Q: The target is bacterial 50S ribosomal protein L7/L12: MADEAQKSETVEVPEKFKALVEQIEKLTALELSDNVELTAAGANKISVIKIVREVTQKGLKEAKDMVDGAPKVVKEGATKEEADELKKKLEEAGAQVTLK

The starting design is a 94-residue minibinder: SERRRRMRKLRIMKKYLRMLREELVKHGGPEADIDDVDAMLNLVEIAEDIDAGAAIVESARELFLQLAKELADKYGKEHPRIKELYEEAKRELQ

Predicted starting complex, target first:
């Protein structure tokens, strides 16, 4: 698949391949977007709740329920930079985090 | 002792959370705000029950002060007692 996409070194993309090129670009964008999943809160759940509340903009009770219900996605469609930053914050608070 | 000081902070948070809850109920505050106060109270009670260490108590203090400040900002003009409670708690937890 990647080798076929790289073959498009031609100057113009024929119209019959435009849909394929758009699908490849769409898949590439999806691969760069991550969901940030909290898999475990760790020893300092309160610090994790504080971070989740800030990220989700939810009330404290709802953020607490999300953390208590781990594994739970706490941010969808993050850029790589956003996902890495949030993962770092959560891990510094003691949480376990998966980027999907 | 350091443990005594940590437990004193948790007791102060409980005290003010109960008073904030009372004010919200008295003035017909939205259930969501009352639920947030109850959730914070639960977290503080758990921290007290497990004899939480300094890092957890500090996290609790920060989260409590954020919540109390939000309530004071939201309700302080109409209900000055809520703002007074935040300012008092902030002073006691310094």
């Amino acid at each position: 698949m990647a080798d076929e996409a790289q073959k498009s070194e031609t100057v113009e993309v024929p119209e019959k391949f435009k849909a394929l090129v758009e699908q490849i670009e769409k898949l590439t964008a999806l691969e760069l977007s991550d969901n940030v999943e909290l898999t475990a809160a760790g020893a300092n759940k309160i610090s994790v709740i504080k971070i989740v509340r800030e990220v989700t903009q939810k009330g404290l009770k709802e953020a607490k329920d999300m953390v208590d219900g781990a594994p739970k996605v706490v941010k969808e469609g993050a850029t790589k930079e956003e996902a890495d930053e949030l993962k770092k914050k959560l891990e510094e608070a003691g949480a376990q985090v998966t980027l999907k | 002792s350091e443990r005594r000081r940590r437990m004193r902070k948790l007791r102060i948070m409980k005290k003010y959370l109960r008073m904030l809850r009372e004010e919200l109920v008295k003035h017909g505050g939205p259930e969501a705000d009352i639920d947030d106060v109850d959730a914070m109270l639960n977290l503080v009670e758990i921290a007290e029950d497990i004899d939480a260490g300094a890092a957890i108590v500090e996290s609790a203090r920060e989260l409590f002060l954020q919540l109390a400040k939000e309530l004071a900002d939201k309700y302080g003009k109409e209900h000055p007692r809520i703002k007074e409670l935040y300012e008092e708690a902030k002073r006691e937890l310094q």

How does it sit?

A: Structures and outcomes here are computed predictions, so experiments could show otherwise. On binder helix 2, D36 hydrogen-bonds to the backbone of target L60 and K61, while L43 rests against target I46, I49 and K64. On helix 3, L63 meets target I46, K50 and L60, and E62 and E70 form salt bridges with target K50 and R53, respectively. This design is the first baseline.

Q: Binder A39 rests on target K61, and binder A60 grazes target I46. Does A39S+A60L bind better?

A: No, it is predicted to bind far worse, with no reliable pose. Serine adds polarity and leucine adds bulk; either could disturb a close fit.

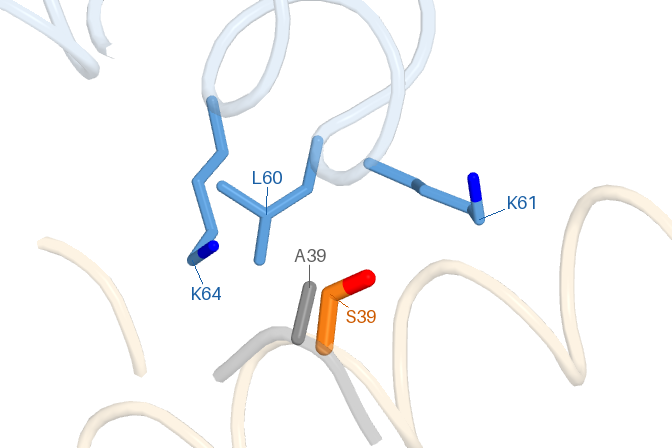
A39S near target L60, K61 and K64, with the old side chain gray, the new one orange and target residues blue. Here and below, any dashes link polar atoms that lie close in one sampled model; the text goes by what most predictions agree on, which may be fewer bonds.

Q: Binder A47 has no steady target contact, I56 touches target N44, and Q66 brushes target K50, R53 and E54. Is A47L+I56Q+Q66E stronger or weaker?

A: Much stronger in the prediction, and it becomes the baseline. L47 reaches target I46, Q56 hydrogen-bonds to the target A43 backbone, and E66 forms salt bridges with target K50 and R53. Binder S59 also gains a hydrogen bond to target S47. Added nonpolar contact and charge pairing plausibly help, but no substitution can take sole credit.

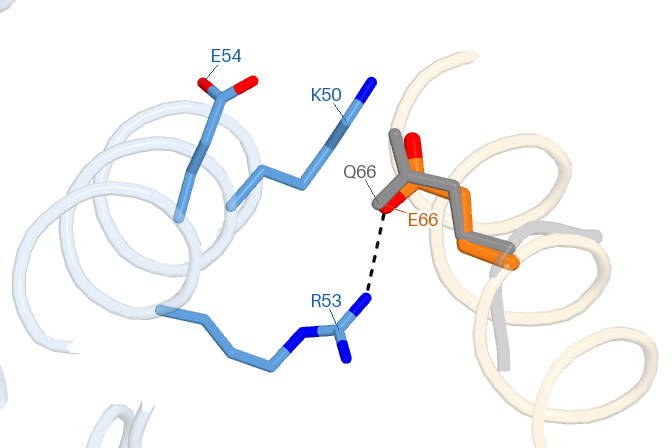
Q66E beside target K50, R53 and E54.

Q: Binder D36 bonds to the target backbone, and binder E62 pairs with target K50. What's the verdict on D36I+E62W?

A: Very unfavourable, with much weaker predicted binding and no dependable placement. Neither new side chain can accept a hydrogen bond or offset a positive charge, which may explain the loss.

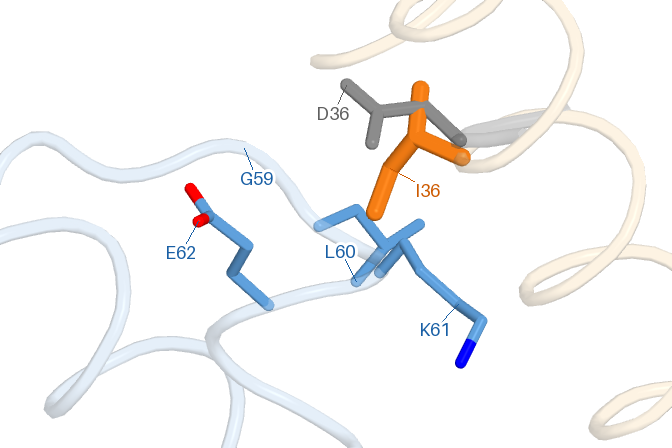
D36I on the earlier pose, near target G59, L60, K61 and E62.

Q: Binder E66 pairs with target K50 and R53, and binder E70 with R53. Does binding survive E66D+E70T intact?

A: Yes, predicted binding is about level, and the baseline stays. The shorter D66 hardly reaches either partner, but T70 hydrogen-bonds to target R53 and binder L67 settles against target L60. These contacts may compensate, or the salt bridges may be dispensable.

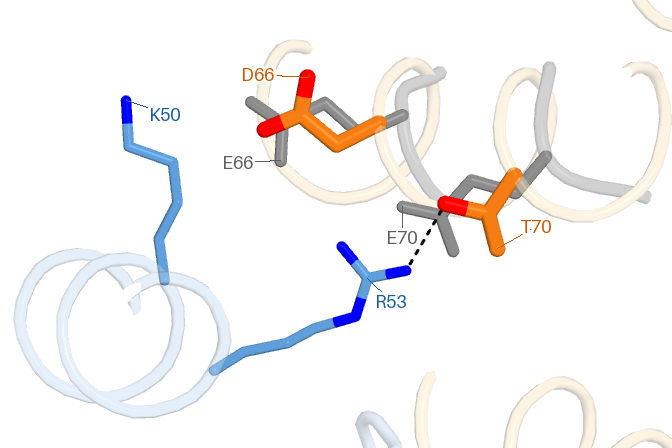
E66D+E70T beside target K50 and R53.

Q: Binder L43 and L63 flank target I46, and binder E66 has its salt bridges. Does L43I+L63F+E66Q make the association less stable?

A: Yes, far less stable in the model, which finds no convincing pose. The starting design docks with Q66, so suspicion falls on the leucine replacements. Isoleucine branches nearer the backbone, and phenylalanine needs more room.

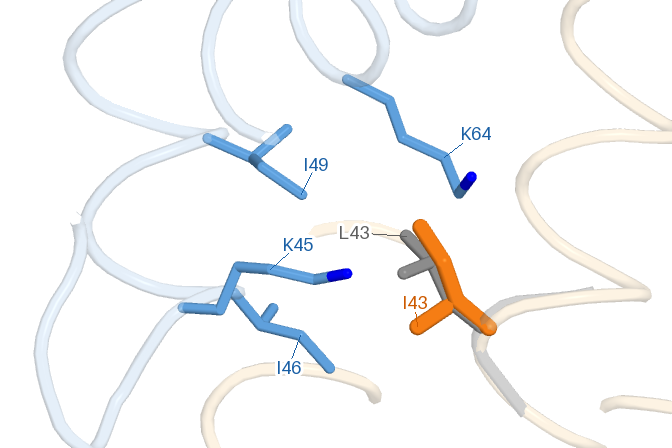
L43I on the earlier pose, near target K45, I46, I49 and K64.

Q: Binder L63 contacts target I46, K50 and L60, while binder L67 skims target R53 and L60. Could L63Y+L67F boost affinity?

A: No, predicted affinity drops sharply, and the pose is uncertain. Aromatic rings on neighbouring helical turns may crowd a surface that accommodates leucines.

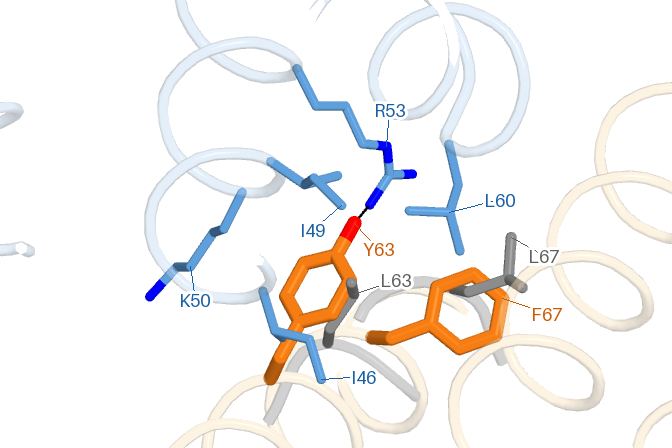
L63Y+L67F with target I46, I49, K50, R53 and L60.

Q: Binder D36 holds the target backbone, A60 grazes target I46, and E66 pairs with target K50 and R53. Does D36F+A60N+E66D bind better?

A: No, the prediction is far worse, without a trustworthy pose. D66 is tolerated alongside T70, so losing D36's hydrogen bonds or enlarging binder A60 seems the likelier cause.

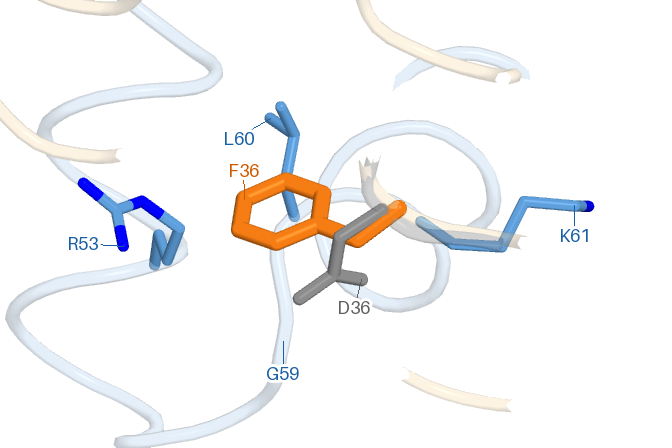
D36F on the earlier pose, near target R53, G59, L60 and K61.

Q: Binder D36 and M40 both lie against target L60. Is D36N+M40F stronger or weaker?

A: Much weaker, as predicted, with no settled arrangement. Asparagine can still hydrogen-bond but lacks the charge, while phenylalanine is less pliable than methionine. This mutant cannot separate those effects.

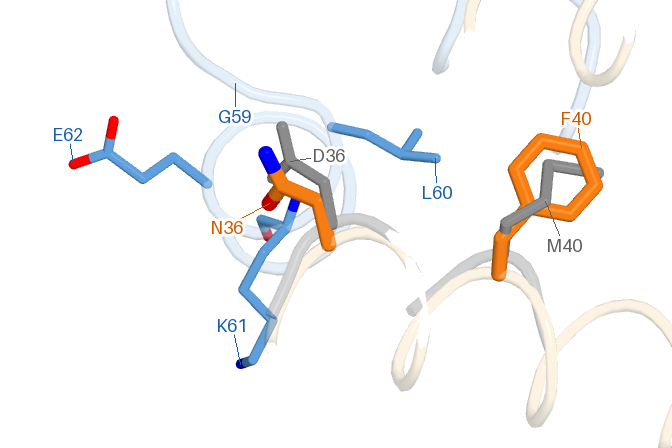
D36N+M40F on the earlier pose, near target G59, L60, K61 and E62.

Q: Binder D35 touches target K61, and binder E66 and E70 both pair with target R53. What's the verdict on D35I+E66N+E70L?

A: Strongly unfavourable: predicted binding falls and docking becomes unreliable. Each substitution removes an acid facing a basic target residue, probably eroding the overall attraction.

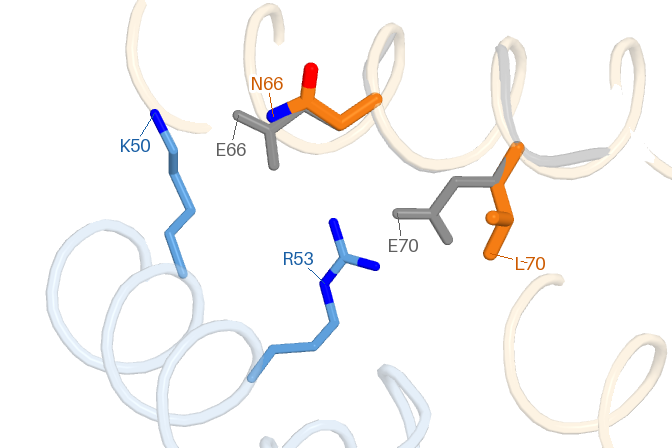
E66N+E70L on the earlier pose, near target K50 and R53.

Q: Binder D35 sits by target K61, and binder L63 by target I46, K50 and L60. Does binding survive D35S+L63R intact?

A: No, it weakens greatly in the model, leaving no credible pose. Arginine would put positive charge on a nonpolar patch bordered by target K50 and R53, though losing D35 may also matter.

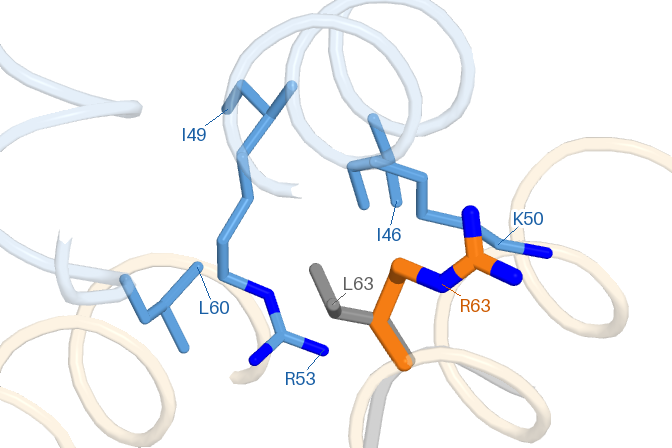
L63R on the earlier pose, near target I46, I49, K50, R53 and L60.

Q: Binder S59 hydrogen-bonds to target S47, E66 pairs with target K50 and R53, and L67 skims target L60. Does S59I+E66W+L67W destabilize the association?

A: Yes, severely, according to the prediction, and no clear pose emerges. Polar partners disappear as bulky groups arrive, so both lost bonds and crowding could contribute.

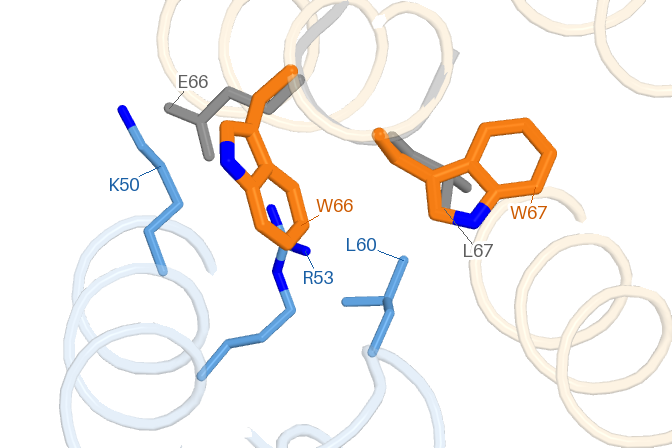
E66W+L67W on the earlier pose, near target K50, R53 and L60.

Q: Binder M40 leans on target L60, and binder E70 pairs with target R53. Could M40D+E70N boost affinity?

A: No, predicted affinity falls. D40 still touches target L60, but N70 has no steady partner, and binder E66 loses its salt bridge to target K50. A charged group probably suits that leucine poorly, and the lost pairings may add to the cost.

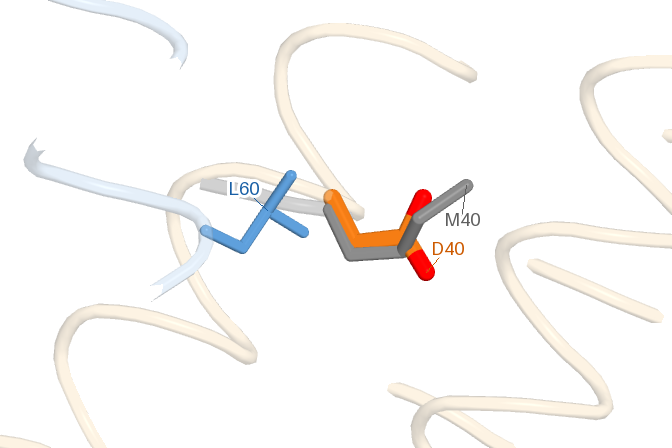
M40D beside target L60.

Q: Binder A39 rests on target K61, Q56 bonds to the target A43 backbone, and E66 pairs with target K50 and R53. Does A39V+Q56I+E66Y bind better?

A: No, far worse in the model, with no reliable placement. The starting design docks with I56, which points toward the larger valine or the uncharged, bulky tyrosine.

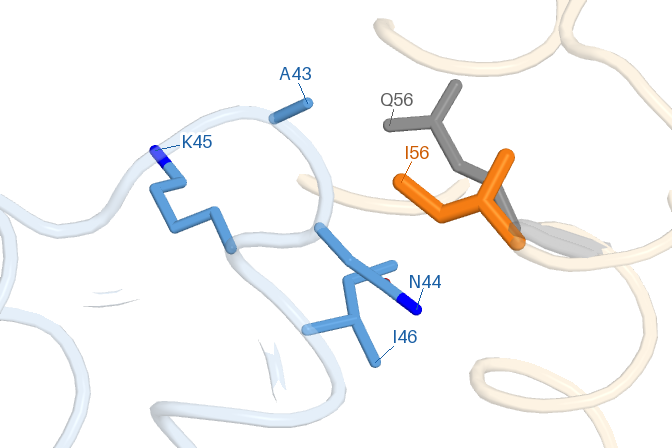
Q56I on the earlier pose, near target A43, N44, K45 and I46.

Q: Binder R4 in helix 1 and K90 in helix 4 have no steady target contacts. Is R4A+K90Y stronger or weaker?

A: Stronger, by the prediction, and this becomes the baseline. Neither new residue engages the target, and binder Q56 loses its backbone hydrogen bond, so contacts don't explain the gain. Shedding positive charge might help against this basic site.

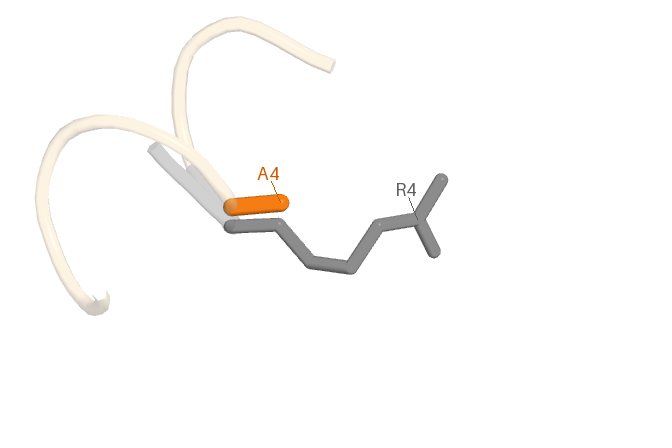
R4A, with no target residue close enough to draw.

Q: Binder E22 and V25 in helix 1 and D49 in helix 2 also lack steady target contacts. What's the verdict on E22A+V25I+D49E?

A: Neutral. Predicted binding is essentially unchanged, and the baseline stays. The replacements remain off the interface, which may be why they matter little.

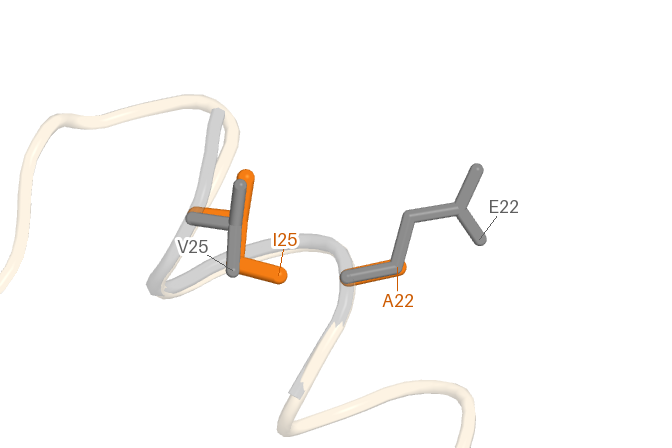
E22A+V25I, with no target residue in drawing range.

Q: The binder's own I46 in helix 2 and K77 in helix 3 have no steady target partners. Does binding survive I46P+K77E intact?

A: Yes, and it is predicted to improve, giving a new baseline. Neither replacement engages the target. Binder S59 trades its hydrogen bond to target S47 for packing, binder E62 and E66 pack against target K50, and binder N42 loses a hydrogen bond to target K64. Proline may reshape helix 2, or the added negative charge may help; the cause is unresolved.

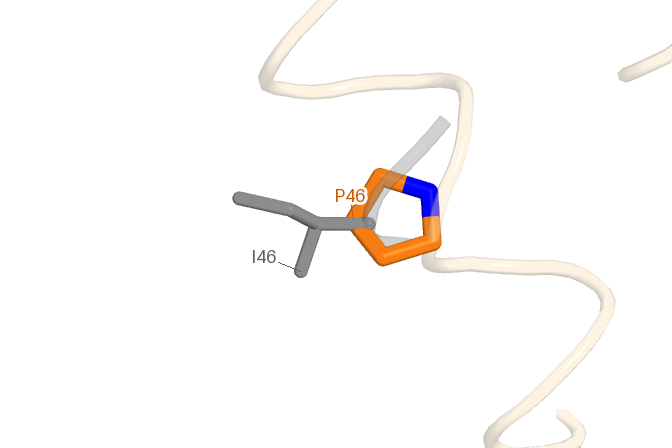
Binder I46P, with no target residue near enough to show.

Q: Binder D36 bonds to the backbone of target L60 and K61, and binder L47 now only brushes target I46. Does D36N+L47F make the association less stable?

A: Yes, it is predicted to be less stable. N36 keeps the backbone bonds, F47 rests on target I46, and binder Q56 regains its bond to target A43. However, binder E62 and L67 lose their packing on target K50 and L60, respectively. Lost charge or a shift caused by the ring could be responsible. Since N36 docks here, M40F looks more suspect in the earlier pairing, though the baselines differ.

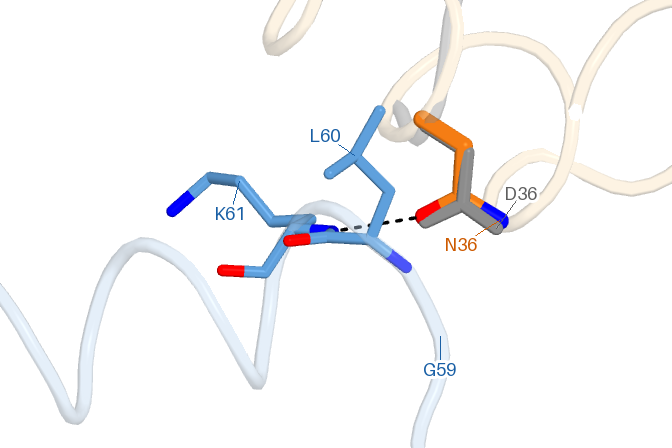
D36N beside target G59, L60 and K61.

Q: Binder A55 grazes target N44, E62 lies against target K50, and E66 pairs with target K50 and R53 close to the like-charged E54. Could A55P+E62D+E66W boost affinity?

A: No, predicted affinity drops steeply, with no dependable pose. Proline may distort helix 3, aspartate has less reach, and tryptophan gives up the salt bridges.

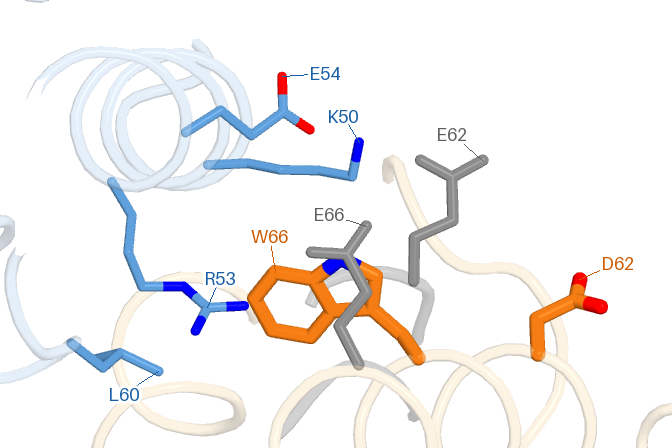
E66W+E62D on the earlier pose, near target K50, R53, E54 and L60.

Q: Which design is best overall?

A: The one carrying R4A+I46P+A47L+I56Q+Q66E+K77E+K90Y. It is predicted to bind far better than the start, with a confidently modelled interface: SERARRMRKLRIMKKYLRMLREELVKHGGPEADIDDVDAMLNLVEPLEDIDAGAAQVESARELFLELAKELADKYGEEHPRIKELYEEAYRELQ

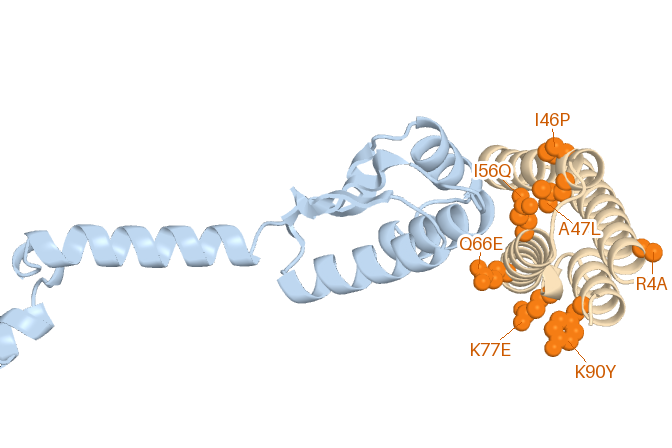
The final complex, with the target pale blue, the binder pale orange and side chains that differ from the start as orange spheres.

Q: What does this target want from a binder?

A: The predictions favor a nonpolar centre with an acidic rim. Binder L43 and L63, supported by M40 and L67, cover target I46, I49 and L60. Binder D36 accepts hydrogen bonds from the backbone of target L60 and K61, and small, polar S59 fits beside target N44 and S47. Binder D35, E62, E66 and E70 face the basic target residues K61, K50 and R53, although D66 with T70 does about as well. Less positive charge away from the interface may also help.

The predictions argue against enlarging binder A39 or A60, putting aromatics at binder positions 40, 63, 66 or 67, placing charge in the nonpolar centre, or stripping several rim acids together. Every mutant combines substitutions, so these preferences are inferences from groups of changes.